# Reshaping a minibinder against the CH domain of Rho guanine nucleotide exchange factor 7

The surface this binder covers is a patchwork of loops and helices, where nonpolar side chains lie among exposed backbone groups and charged residues. It belongs to the calponin-homology (CH) domain of human Rho guanine nucleotide exchange factor 7.

Target sequence: MNSAEQTVTWLITLGVLESPKKTISDPEGFLQASLKDGVVLCRLLERLLPGTIEKVYPEPRSESECLSNIREFLRGCGASLRLELLFPPSQPPQHLVTTILLSASTFDANDLYQGQNFNKVLSSLVTLNKVTA

The 86-residue minibinder meets it mainly through helix 2, with support from helix 3.

Starting binder sequence: NKIRELFEQMEDYLERMKEIVKSIKDRRLRRELLRFYSAARLMLKIYRKEIKKMSEEEAEEVLEEMREYFKEVLKYLEEEEEEENQ

The predicted pose of the binder on its target:
């Protein structure tokens, strides 16, 4: 099972992505289309770190609203793991968690919306799956 | 053993944090404190897996540091709860 198939399965198991009615022949294409509006990403982060997501357009009606959702996900990844919160005085556990979640926030919101550089988005999700499984 | 005791202490701290968050009436403050609890909970989940890659001595050292951090977070949440009740 490739990374895209594993990621789709994981998100469905978490209940943040609706199970498709048919067998998926292009998991990466399905995943990109499913993530484009940012809603699933925001639901994922709120599931992993309750209290992190502040503003979501649950049924976005424009490119601007989709990008806002995607950017809210990216903001949430970065904001949730300030070093002061986790380990103010020292570092090995801080470094691991911070590195993992900051690495998950490196893709560009416009790239996701446009379907470009999707390997970065997929890499981010694979990382989050490994950390939280 | 020491590692088991450390996890039990940290789970106790997390449960106490959770109860404080549930008691906060101001929505903005409650969500702020929820973020602290959620991050601590995720950190413990990650380290339950990561300590398996460590020697017993390394695991104890890391978990002792984590427990002290959890105690500091709990103290902060207790202070915020007390201030709200005044």
């Amino acid at each position: 099972m490739n990374s895209a198939e594993q990621t789709v399965t994981w998100l469905i198991t978490l209940g943040v992505l609706e199970s498709p009615k048919k067998t998926i022949s292009d998991p990466e294409g399905f995943l990109q289309a499913s993530l484009k509006d940012g809603v699933v990403l925001c639901r994922l982060l709120e599931r992993l770190l309750p209290g992190t997501i502040e503003k979501v357009y649950p049924e976005p009606r424009s490119e601007s609203e989709c990008l806002s959702n995607i950017r809210e996900f990216l903001r949430g990844c970065g904001a949730s793991l300030r070093l002061e919160l986790l380990f103010p005085p020292s570092q090995p556990p801080q470094h691991l968690v911070t590195t993992i979640l900051l690495s998950a926030s490196t893709f560009d919101a416009n790239d996701l919306y446009q379907g470009q550089n999707f390997n970065k988005v997929l890499s981010s999700l694979v990382t989050l799956n490994k950390v939280t499984a | 053993n020491k590692i088991r005791e450390l996890f039990e202490q940290m789970e106790d701290y997390l449960e106490r944090m959770k109860e404080i968050v549930k008691s906060i009436k101001d929505r903005r403050l409650r969500r702020e404190l929820l973020r602290f609890y959620s991050a601590a909970r995720l950190m413990l989940k990650i380290y339950r897996k990561e300590i398996k890659k460590m020697s017993e001595e390394e695991a104890e050292e890391v978990l002792e540091e984590m427990r002290e951090y959890f105690k500091e977070v709990l103290k902060y949440l207790e202070e915020e709860e007390e201030e709200e009740n005044q």

Every complex here is modelled, so structures and binding outcomes alike are predictions, not measurements. Each round mutates the template, meaning the best design so far, and is judged against it.

## Round 1: R35S

Q: On helix 2, binder R35 touches target G51 and T52, hydrogen-bonds to the G51 backbone and forms a salt bridge with E54. What happens when it becomes serine?

A: The mutant is predicted to bind more tightly and becomes the template. S35 gives up the polar bonds but still touches G51 and T52, while binder Y69 and Y76 gain contacts with target L83 and L86, respectively. A smaller side chain may let the whole binder settle more comfortably.

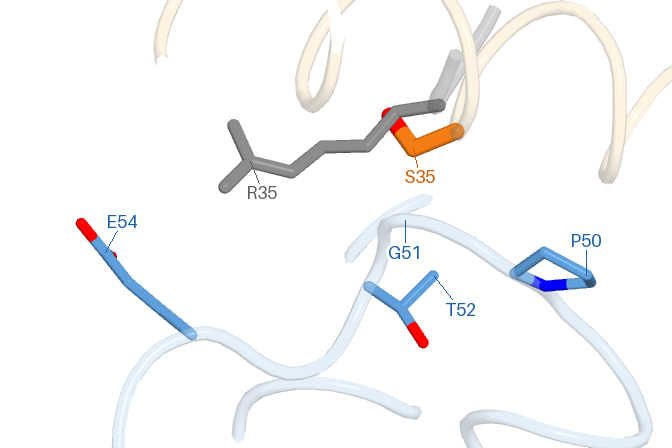
R35S beside target P50, G51, T52 and E54, with the old side chain in gray, the new one in orange and target residues in blue. Dashes in these pictures mark polar contacts in a single prediction; the description keeps to bonds found in a majority of the models.

## Round 2: E65Q

Q: Binder E65, on helix 3, only grazes target Q91, P92 and P93. Does removing its charge matter?

A: The prediction hardly moves, and the template stays. Q65 rests against target Q91 and makes a backbone hydrogen bond with Q94, but other helix 3 contacts with target L86 and F87 disappear. The gains and losses may cancel.

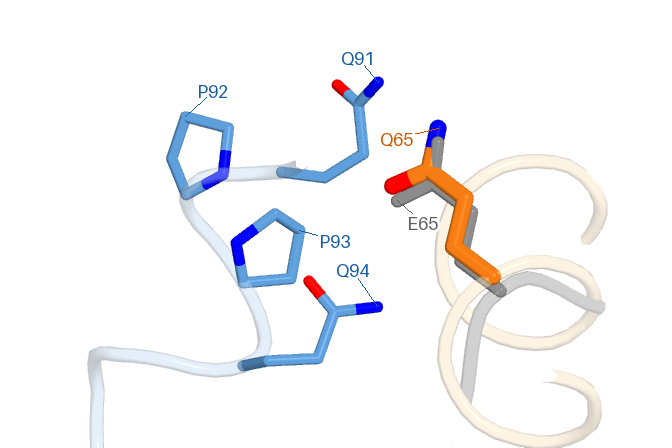
E65Q with target Q91, P92, P93 and Q94.

## Round 3: L34M

Q: Binder L34, on helix 2, lies against the target loop at P50 and G51. How does methionine fare there?

A: The modelled interface deteriorates sharply, so leucine stays. M34 touches the same residues, although binder S38 loses its packing against P50 and some helix 3 contacts go. Branched leucine may seat the loop better than flexible methionine, but the contacts do not fully explain so large a drop.

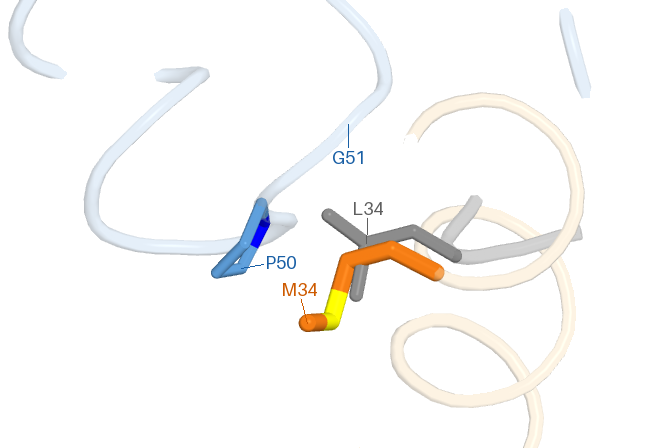
L34M next to target P50 and G51.

## Round 4: E32W

Q: Binder E32, on helix 2, makes only glancing contact with target R82. What does tryptophan do in its place?

A: By the model, this design is far less likely to bind, and it is dropped. No reliable bound arrangement emerges, leaving no new contacts to interpret. The large ring may simply be hard to accommodate here.

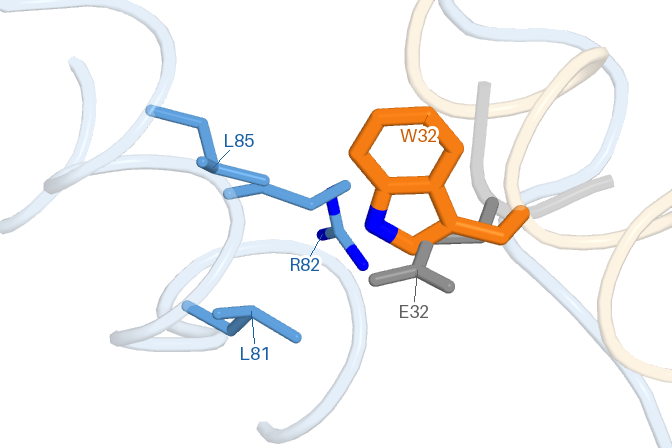
E32W near target L81, R82 and L85.

## Round 5: E80I

Q: Binder E80, on helix 3, has no lasting contact with the target. Does isoleucine make a difference?

A: It gives a poorer predicted binder and is not kept. I80 also stays clear of the target, and a new contact between binder A39 and target S80 does not explain the decline. The cause may lie within the binder itself.

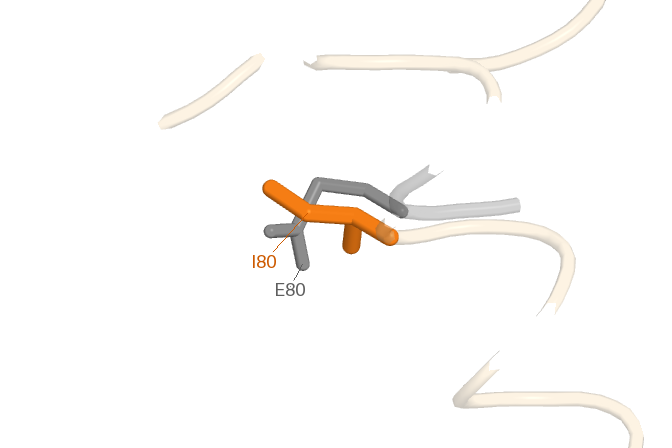
E80I, with no target residue close enough to be drawn.

## Round 6: R31K

Q: Binder R31, on helix 2, forms a salt bridge with target E46, touches G51 and hydrogen-bonds to the I53 backbone. What follows if lysine supplies the positive charge?

A: The mutant is predicted to bind more weakly, so arginine remains. K31 keeps the I53 bond and touches G51 and E54, but the E46 salt bridge is gone. Arginine's broad guanidinium group probably engages E46 and the backbone together in a way that lysine's amine cannot.

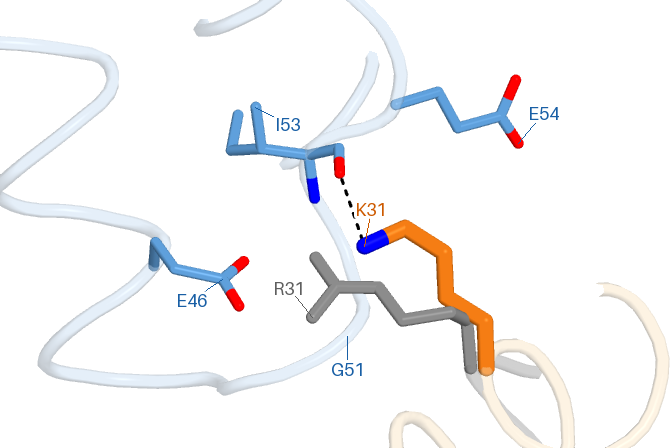
R31K among target E46, G51, I53 and E54.

## Round 7: E32K

Q: Return to binder E32, at the fringe of target R82. What if its charge is reversed?

A: Predicted binding is about the same, and the template keeps E32. K32 finds no steady partner on the target. The negative charge therefore seems dispensable, which suggests that tryptophan's trouble comes from its bulk or nonpolar character.

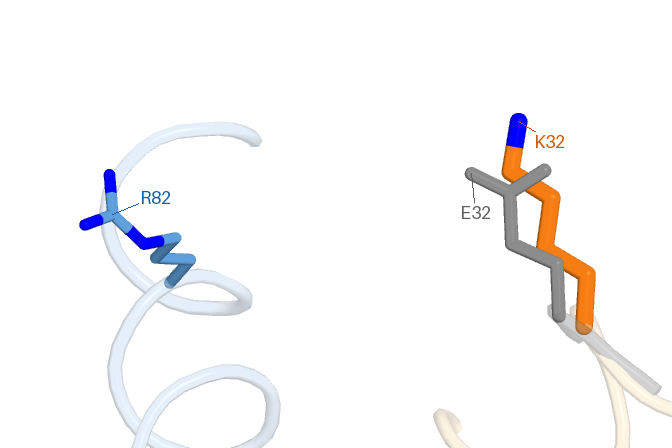
E32K alongside target R82.

## Round 8: F36G

Q: Binder F36, on helix 2, sits against target R82, L83 and L86. How does the complex respond to glycine?

A: The result is a much poorer predicted binder, and F36 is retained. G36 merely brushes L83, L86 and F87, and binder Y47 and Y69 lose contact with target P93 and F87, respectively. Glycine probably leaves a nonpolar gap and may also destabilize the helix.

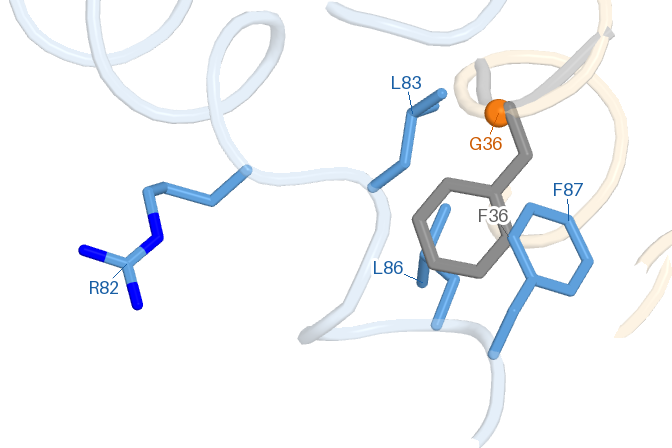
F36G with target R82, L83, L86 and F87.

## Round 9: E72F

Q: Binder E72, on helix 3, leans on target F87. What comes of placing a phenylalanine there?

A: The modelled interface is about as good as before, so the mutation is left behind. F72 touches both F87 and P88, yet the added contact brings no clear benefit, perhaps because it is peripheral.

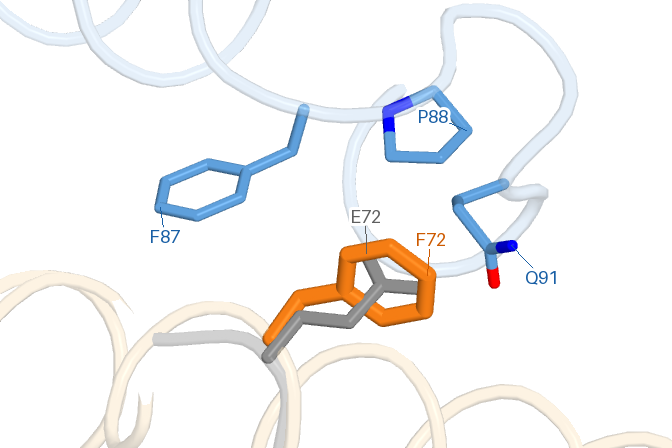
E72F near target F87, P88 and Q91.

## Round 10: L42M

Q: Binder L42, on helix 2, contacts target L49. How does this position take a change from leucine to methionine?

A: The design is about equally likely to bind, by the model, and the template stands. M42 reaches target L48 as well as L49, while helix 3 loses some contact with L86 and F87. This site appears less particular about shape than position 34.

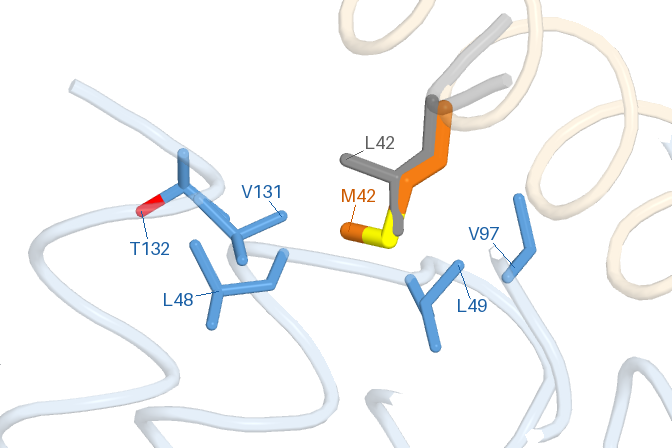
L42M with target L48, L49, V97, V131 and T132.

## Round 11: E65Q and E81L

Q: On helix 3, binder E65 skims target Q91, P92 and P93, while binder E81 has no regular target partner. What happens when they become glutamine and leucine together?

A: The modelled interface improves, and both mutations join R35S in the template. Q65 lies against target P92 and P93, L81 makes no lasting contact, and binder K49 gains contact with target A133. Since E65Q alone changes little, the benefit may come from E81L or from the combination. E81L is not tested alone, and the contacts offer no clear explanation.

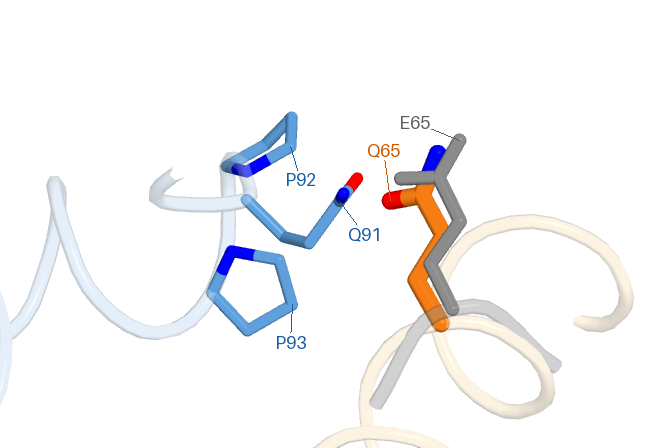
E65Q beside target Q91, P92 and P93.

## Round 12: M43Q

Q: Binder M43, on helix 2, nestles against target P93, Q94 and V97. What does polar glutamine do here?

A: Predicted binding holds roughly level, so methionine stays. Q43 hydrogen-bonds to the backbone of target Q94, L96 and V97 and touches H95, while binder K49 loses its bonds to the K130 and A133 backbone. The new bonds may only repay those losses and the cost of stripping water from an amide.

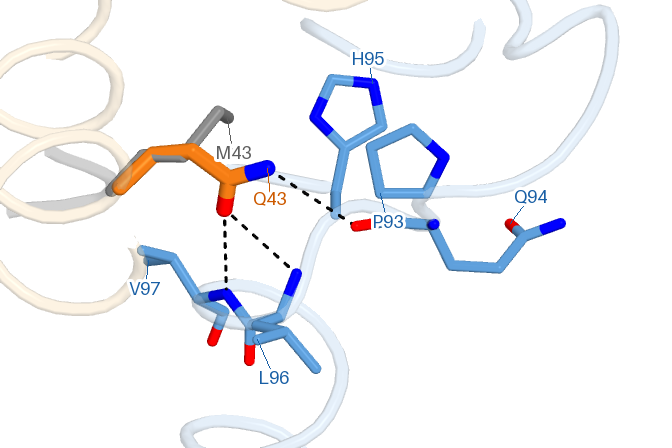
M43Q along target P93, Q94, H95, L96 and V97.

## Round 13: S38W

Q: Binder S38, on helix 2, touches target L49 and P50 and hydrogen-bonds to the P50 backbone. What is the effect of tryptophan?

A: Binding becomes far less likely in the model, and the mutation is discarded. The binder cannot be placed with confidence, so its contacts are unknown. Tryptophan lacks serine's hydroxyl and probably crowds the loop.

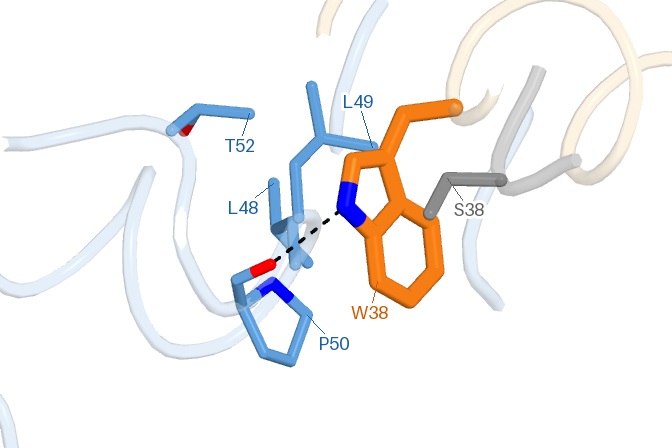
S38W with target L48, L49, P50 and T52.

## Round 14: A39F

Q: Binder A39, on helix 2, scarcely reaches target L49 and L83. What is the effect of phenylalanine?

A: This is a better predicted binder, and it becomes the template. F39 contacts target S80, L83, Q94, V97 and L101, and binder I46 now touches V97. The ring likely fills a largely nonpolar hollow that alanine leaves empty.

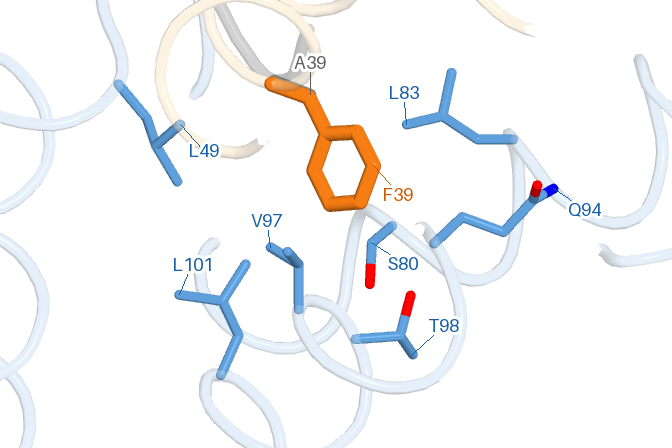
A39F among target L49, S80, L83, Q94, V97, T98 and L101.

## The resulting design

The best design overall comes from round 14 and carries R35S, A39F, E65Q and E81L. It is a far better predicted binder than the starting design, and its interface is modelled with confidence.

Final binder sequence: NKIRELFEQMEDYLERMKEIVKSIKDRRLRRELLSFYSFARLMLKIYRKEIKKMSEEEAEEVLEQMREYFKEVLKYLEEELEEENQ

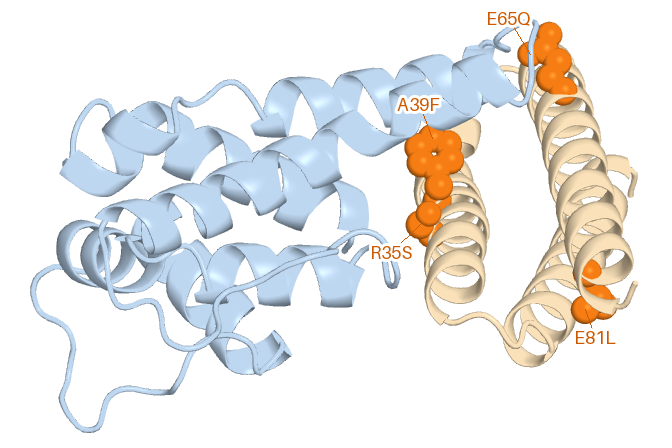
The whole final complex, with the target in pale blue, the binder in pale orange and side chains that differ from the start as orange spheres.

## What this target wants from a binder

The predictions favor a nonpolar center on binder helix 2: aromatic F36 against target L83 and L86, and aromatic F39 reaching L83, V97 and L101. Along the target loop from L49 to E54, they favor leucine at binder position 34, small serines at 35 and 38, and arginine at 31 to link target E46 with the I53 backbone.

Binder L42, M43, I46 and Y47 extend the packing, with methionine tolerated at 42 and glutamine at 43. Binder K45 and K49 bond to the target backbone at T132 and K130. On helix 3, Y69, V73 and Y76 gather around target F87, while Q65 and L81 are favored as a pair.

The modelled outcomes argue against tryptophan at binder positions 32 and 38, glycine at 36, methionine at 34, lysine at 31 and isoleucine at 80. Extra contacts alone often change little, and the predictions favor added bulk where the target appears to have a hollow to receive it.